The target was ribosome-binding factor A from Chloroflexota: MVSKLRSERIAERIHDELSSILLLDVSDPRVEPAYITQVRVDRELAYATIYISALEGSQRADEILEGLNHARGYLRTKLTRRIPLRSFPRLRFVWDQSMEQADRIDQLLASLDDGTEDSERSISEELDEFEQNG

The starting design was an 81-residue minibinder: SKEEQERFGRKLANIMGVAAFYFRLARSTGDEGLNRALYKQQSRQLKDARLLAKKLPPSEEVEAYLKKIEEYEKEMKKALQ

Co-folded model of the target and the binder:
């Protein structure tokens, strides 16, 4: 088990190195639109949770995650060569809803002038409903 | 290779689109804490954009991207003062 500060530093290092690998070394078209928004690493170094998003929003999430999961072993191997750790964490890819929520807020503010939910698109309404589920 | 350059070009365009989205969002919110987080998130994206631009052959298009990246970096520094 490592300190909280060390786990956060490892997470930052994984974020930087994995972004570079996805950018330069991965040609899978399913993964091409993806970017990393956050990395969290537990203090036992068992898992690194990689938060993923894309401009097209959650419409592409399943396809992107399938591509990332298909490449998971390859990506982990590349990371172990760049980040020397005694026990390198397993990768978990998770879709990041927070940017879609921020976009929903922006679109909602834009729509307040005429009191309509229609911001010329229906996408934001779907995101609001998904966010409020629970 | 040509396929690799085309892939890098598409990835660069995607990063620049992401940057445009995040900077638009940061300009539209009044929450300074959220603004700082959004700008900080983009620091990595702009670094990646520069990396890709340097791997592409020189062109007017690549130079325009580099100029835009510089504009975003100036905006970010000014906003974070």
């Amino acid at each position: 088990m490592v300190s909280k500060l060390r786990s956060e530093r490892i997470a930052e290092r994984i974020h930087d190195e994995l972004s570079s690998i996805l950018l330069l070394d991965v040609s899978d078209p399913r993964v091409e639109p993806a970017y990393i928004t956050q990395v969290r690493v537990d203090r036992e170094l068992a898992y690194a949770t990689i938060y993923i998003s894309a401009l097209e929003g959650s419409q592409r999430a399943d396809e992107i995650l399938e591509g990332l999961n298909h490449a998971r072993g390859y990506l982990r191997t590349k990371l172990t060569r760049r980040i020397p750790l005694r026990s390198f964490p397993r990768l978990r890819f998770v879709w990041d809803q927070s940017m879609e929520q921020a976009d929903r807020i922006d679109q909602l503010l834009a729509s307040l002038d005429d009191g309509t939910e229609d911001s010329e698109r229906s996408i934001s309404e779907e995101l609001d409903e998904f966010e409020q589920n629970g | 290779s040509k396929e690799e350059q085309e892939r890098f070009g598409r990835k660069l365009a995607n990063i620049m689109g992401v940057a445009a989205f995040y900077f638009r969002l940061a300009r539209s919110t009044g929450d300074e804490g959220l603004n700082r987080a959004l700008y900080k998130q983009q620091s990595r994206q702009l670094k990646d954009a520069r990396l890709l631009a340097k791997k592409l052959p020189p062109s007017e298009e690549v130079e325009a991207y580099l100029k835009k990246i510089e504009e975003y970096e100036k905006e970010m520094k000014k906003a974070l003062q």

Two binder helices met a site with both nonpolar and acidic regions. Target Leu23 and Leu24 formed one nonpolar patch, and Tyr35, Leu55 and Met99 offered further packing surface. Its acidic residues included Glu12, Asp16, Glu32, Asp103 and Asp106.

All structures and binding outcomes here were computed rather than measured. Each round edited the best design so far, called the parent, and was compared with it.

## Round 1: Leu52Phe

Under Leu52Phe, the predicted interface became much weaker. In the parent, this second-helix leucine rested against target Leu23, whereas the variant could not be placed reliably on the target. The larger, rigid ring may have fitted poorly against the leucine patch.

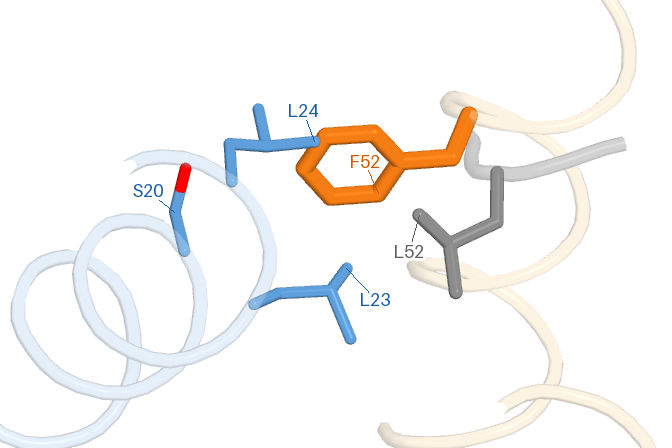
Leu52Phe laid onto the parent's pose, with the old side chain gray, the new one orange, and target Ser20, Leu23 and Leu24 blue. Here and below, any dashes link polar atoms that lie close in one sampled model; the text follows the consensus of the predictions, so the two can differ.

## Round 2: Asn14Arg and Gln41Asn

Asn14Arg with Gln41Asn was a large step back in modelled binding. On the first helix, Asn14 had only grazed target Glu32, Pro33 and Leu55. Arginine packed against Pro33 and formed a salt bridge with target Glu56, but also approached the like charge of target Arg60. On the second helix, Asn41 kept glutamine's hydrogen bond to the target's Ile36 backbone. The binder shifted, possibly through charge repulsion or the shorter reach of asparagine.

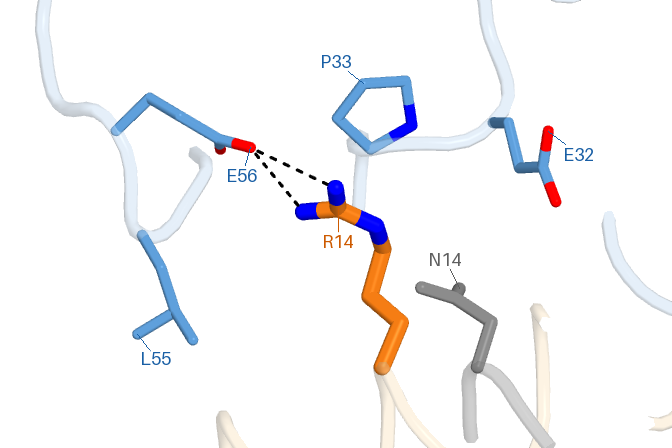
Asn14Arg beside target Glu32, Pro33, Leu55 and Glu56.

## Round 3: Phe21Ser and Leu25Lys

Weaker binding was computed for Phe21Ser with Leu25Lys. On the first helix, Phe21 had lain against target Leu55 and Asp103, while serine scarcely reached Leu55. Lys25 traded leucine's contacts with target Ala102 and Asp106 for packing against Met99 and a salt bridge to Asp103, and the binder moved. The new charge pair apparently did not make up for the lost nonpolar surface.

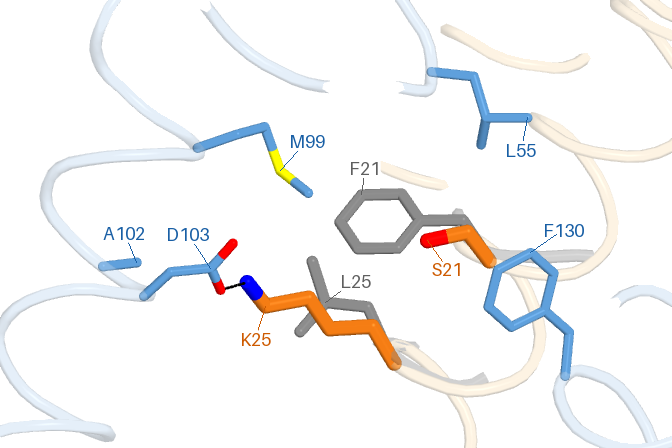
Phe21Ser and Leu25Lys, with the parent laid onto the new pose, near target Leu55, Met99, Ala102 and Asp103.

## Round 4: Arg10Phe and Arg44Lys

Arg10Phe with Arg44Lys was expected to lower affinity sharply. Binder Arg10 had paired with target Glu32, and binder Arg44 had paired with target Asp16 while leaning on His15. No dependable complex emerged. Phenylalanine cannot form a salt bridge, and lysine lacks arginine's broad hydrogen-bonding tip, so either edit could have contributed.

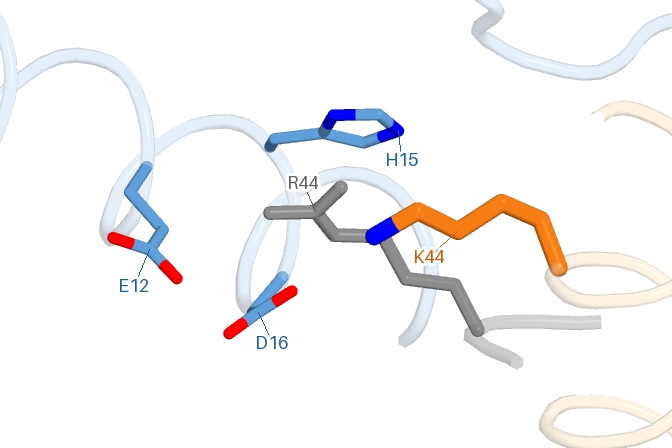
Arg44Lys with target Glu12, His15 and Asp16.

## Round 5: Lys11Leu

With Lys11Leu, the modelled interface weakened greatly. This first-helix lysine had donated a hydrogen bond to the target's Leu22 backbone and packed against Leu23 and Glu32. The variant's position on the target was uncertain, perhaps because leucine offered neither the reach nor the amino group for that anchoring bond.

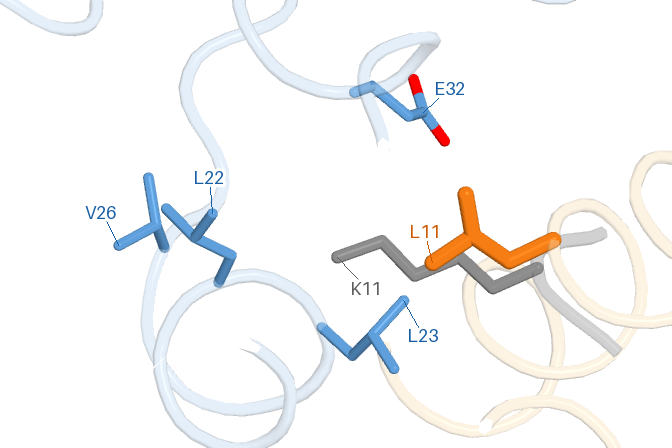
Lys11Leu among target Leu22, Leu23, Val26 and Glu32.

## Round 6: Arg7Ile

Arg7Ile fell far behind the parent in predicted binding. Early in the first helix, arginine had packed against target Ser27, which isoleucine only brushed. The binder shifted, its Val18 and Tyr22 lost their packing against target Tyr35, and its Gln41 lost the bond to target Ile36. That wider rearrangement may have mattered more than the local contact.

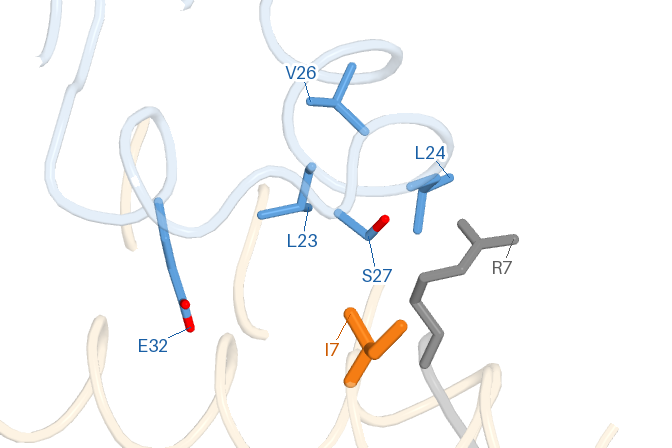
Arg7Ile near target Val26, Ser27 and Glu32.

## Round 7: Lys11Tyr and Leu52Tyr

Much weaker binding was computed for Lys11Tyr with Leu52Tyr. Both original residues had touched target Leu23, and the lysine had also bonded to the target's Leu22 backbone. The variant had no convincing bound arrangement. Two bulky rings may have crowded the patch, though their effects could not be separated.

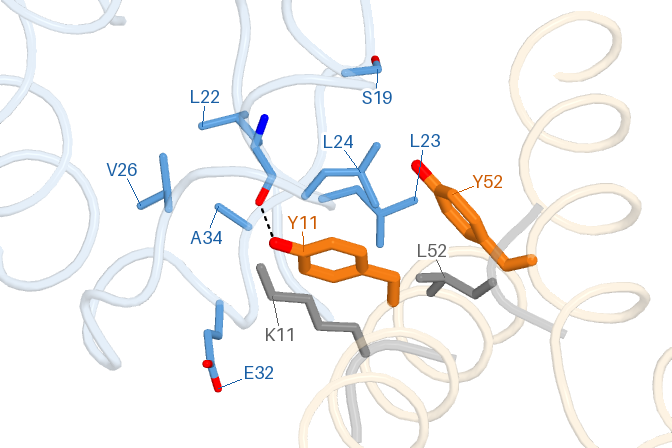
Lys11Tyr and Leu52Tyr around target Leu22, Leu23, Leu24 and Glu32.

## Round 8: Leu38Tyr

Leu38Tyr was expected to raise affinity greatly, and the variant became the parent. At this second-helix position, both leucine and tyrosine packed against target Met99, so the contacts alone did not explain the gain. Aromatic rings often sit favorably against methionine's polarizable sulfur, which offered one possible reason.

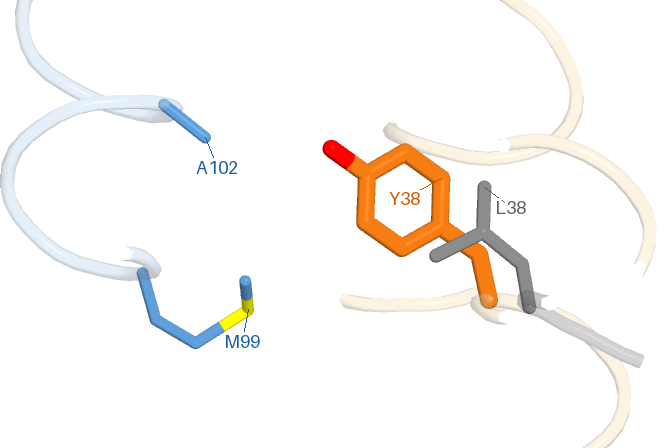
Leu38Tyr beside target Met99 and Ala102.

## Round 9: Ile15Glu and Arg24Lys

Under Ile15Glu and Arg24Lys, the predicted interface became far weaker. These first-helix positions had contacted target Leu23 and Leu127, respectively, and the variant could not be docked with confidence. Burying glutamate's charge against a leucine seemed the likelier difficulty, but neither edit was tested alone.

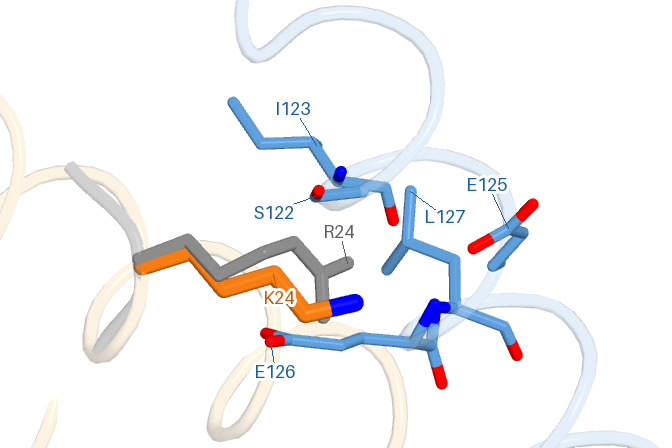
Arg24Lys laid onto the parent's pose near target Glu125, Glu126 and Leu127.

## Round 10: Arg10Lys and Leu51Lys

Arg10Lys with Leu51Lys was about level with the parent in modelled binding and was not kept. Lys10 still touched target Glu32, but without the salt bridge. On the second helix, Lys51 retained contact with target Leu23 and lost Leu24. Binder Tyr38 also left target Met99. Lysine's long hydrocarbon stem may have preserved enough packing at both edited positions.

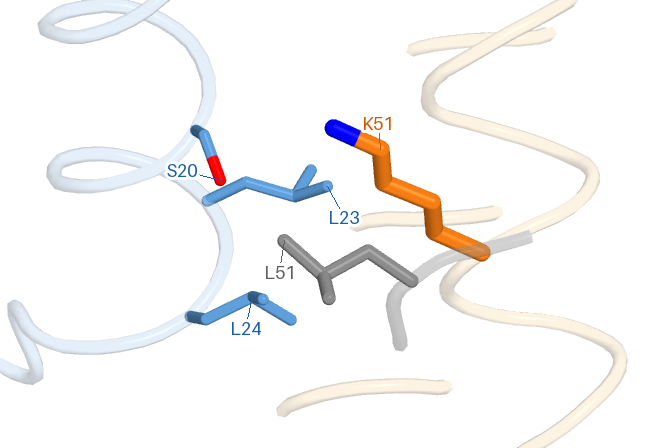
Leu51Lys with target Ser20, Leu23 and Leu24.

## Round 11: Ser28Arg and Lys40Arg

Essentially unaltered binding was computed for Ser28Arg with Lys40Arg, so the parent stayed. On the first helix, Arg28 turned serine's marginal contact with target Asp106 into a salt bridge. On the second, Arg40 gave up lysine's bridge to target Glu12 and found no steady partner. The gain and loss may have cancelled.

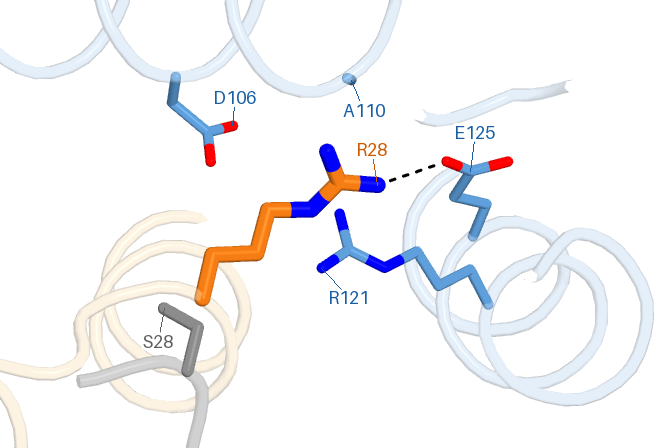
Ser28Arg near target Asp106, Ala110, Arg121 and Glu125.

## Round 12: Arg7Val

Arg7Val was expected to leave affinity roughly intact and was not carried forward. In this parent, arginine bonded to the target's Val26 backbone and lay against Ser27, while valine merely skimmed Glu32. Binder Lys11 and Tyr38 also lost their packing against target Glu32 and Met99, respectively. Arginine thus seemed dispensable here. The contrast with Arg7Ile could have reflected either the side chain or the different parent.

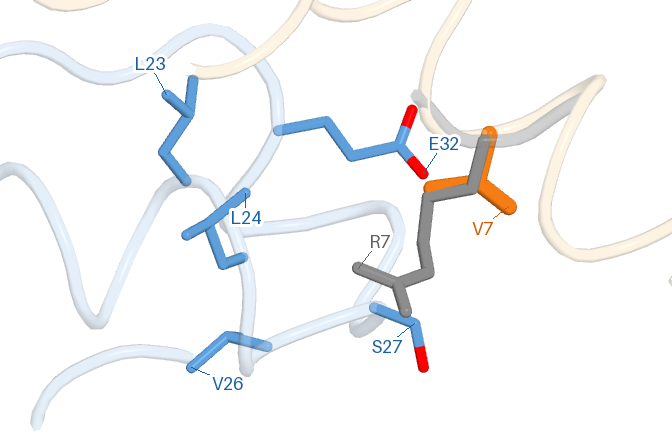
Arg7Val beside target Val26, Ser27 and Glu32.

## Round 13: Tyr22Ile and Arg24Lys

With Tyr22Ile and Arg24Lys, the computed interface weakened severely. On the first helix, Tyr22 had hydrogen-bonded to target Tyr35 and packed against it and Met99, while binder Arg24 had touched target Leu127. No trustworthy placement remained. Losing the ring was a plausible cause, but Arg24Lys had also featured in round 9 and could not be ruled out.

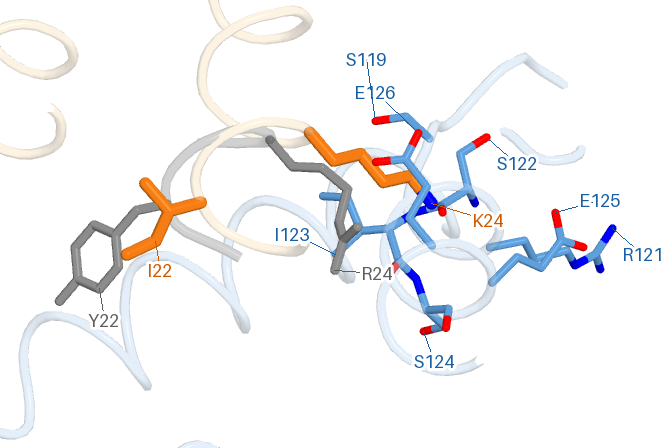
Tyr22Ile and Arg24Lys laid onto the parent's pose, with target Arg121 through Glu126.

## Round 14: Phe21Leu and Asp48Leu

Phe21Leu with Asp48Leu improved on the parent in predicted binding, and both edits were carried forward. Leu21 kept the ring's contacts with target Leu55, Met99 and Asp103. On the second helix, Leu48 kept aspartate's contact with target Leu23 and added Ser19.

Elsewhere, binder Arg7 and Tyr22 lost their hydrogen bonds to the target, and binder Lys11 stopped packing against target Glu32. Replacing a charge beside the leucine patch with a nonpolar group may have outweighed those losses, although neither edit could be credited alone.

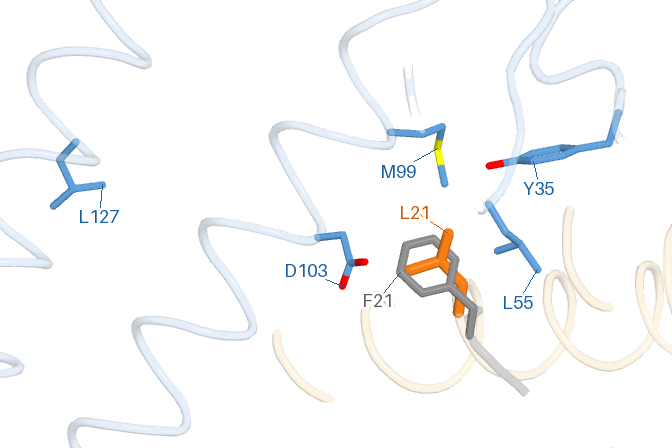
Phe21Leu among target Tyr35, Leu55, Met99 and Asp103.

## Round 15: Leu25Phe and Leu48Val

Far weaker binding was computed for Leu25Phe with Leu48Val. Phe25 stayed against target Ala102 but exchanged Asp106 for Met99, while binder Val48 kept both of leucine's partners. Binder Arg7, Lys11 and Gln41 gained contacts, but Asn14, Ser28 and Arg44 lost polar links to target Pro33, Asp106 and Glu12, respectively. The altered side-chain sizes may have disturbed the fit across the site.

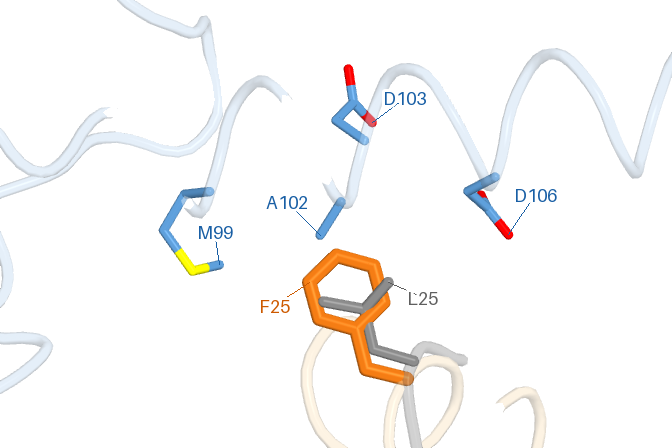
Leu25Phe with target Met99, Ala102, Asp103 and Asp106.

## Round 16: Asn14Asp and Val18Tyr

Asn14Asp with Val18Tyr was expected to reduce affinity greatly. Binder Asn14 had hydrogen-bonded to the target's Pro33 backbone, and Val18, a helical turn away, had nestled against target Tyr35 and Leu55. The complex could no longer be modelled reliably. Charged aspartate cannot donate that bond, and tyrosine may have overfilled valine's space.

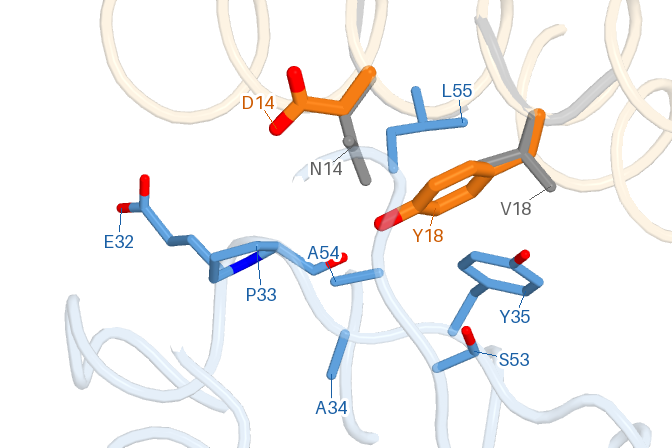
Asn14Asp and Val18Tyr laid onto the parent's pose near target Pro33, Tyr35 and Leu55.

## Round 17: Leu52Lys

Under Leu52Lys, the modelled interface became much weaker. Lysine still lay against target Leu23 and added a hydrogen bond to its backbone, and binder Lys11 and Arg24 gained packing. However, binder Asn14 and Ser28 lost their hydrogen bonds, and Leu51 parted from target Leu24. A charge at this nonpolar spot may have cost more than the new bond returned.

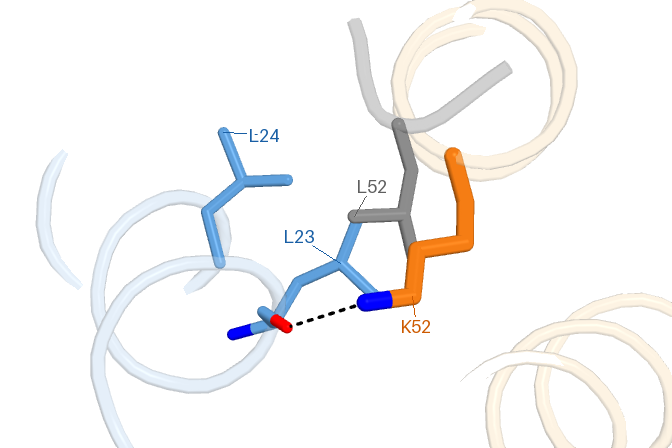
Leu52Lys beside target Leu23 and Leu24.

## Round 18: Ile15Thr

Ile15Thr brought little change in predicted binding and was not kept. Isoleucine had packed against target Leu23, which threonine hardly reached, and binder Leu51 lost contact with target Leu24. Close packing at position 15 appeared optional, at least with a small, uncharged replacement.

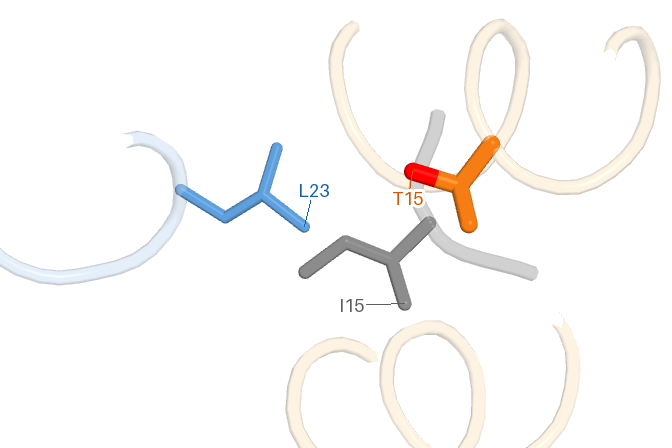
Ile15Thr next to target Leu23.

## The best design and its interface

The best design came from round 14 and combined Phe21Leu, Leu38Tyr and Asp48Leu. Its complex was modelled with confidence, and its predicted binding was far better than that of the starting design.

Its sequence was: SKEEQERFGRKLANIMGVAALYFRLARSTGDEGLNRAYYKQQSRQLKLARLLAKKLPPSEEVEAYLKKIEEYEKEMKKALQ

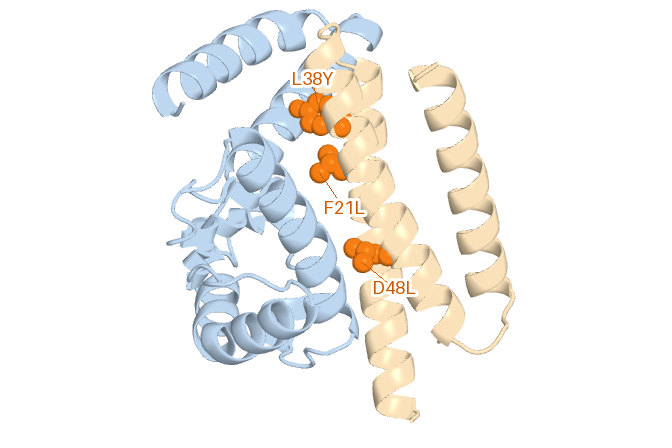
The whole complex, with the target pale blue, the binder pale orange, and the Phe21Leu, Leu38Tyr and Asp48Leu side chains as orange spheres.

The predictions favored nonpolar cover for target Leu23 and Leu24, supplied by binder Phe8, Ile15, Leu48, Leu51 and Leu52, with Lys11 bonding to the nearby target backbone. Binder Val18, Leu21, Tyr22 and Leu25 covered the surface around target Tyr35, Leu55, Met99 and Ala102. Tyrosine at binder position 38 gave the only gain traceable to one edit, although it was not among the final model's steady contacts.

The target's acidic residues were met by positive side chains at binder positions 10, 24, 40 and 44, but a new salt bridge did not guarantee better predicted binding. There was some latitude for valine at 7, threonine at 15, lysines together at 10 and 51, and arginines together at 28 and 40.

The predictions argued most directly against phenylalanine or lysine at binder position 52, leucine at 11 and, in the starting design, isoleucine at 7. Paired edits also cautioned, less conclusively, against charge at 14 or 15, larger rings at 18 or 25, and serine at 21 or isoleucine at 22. Overall, they favored closely fitting nonpolar side chains over both patches, with the lysine anchor and surrounding positive charges preserved.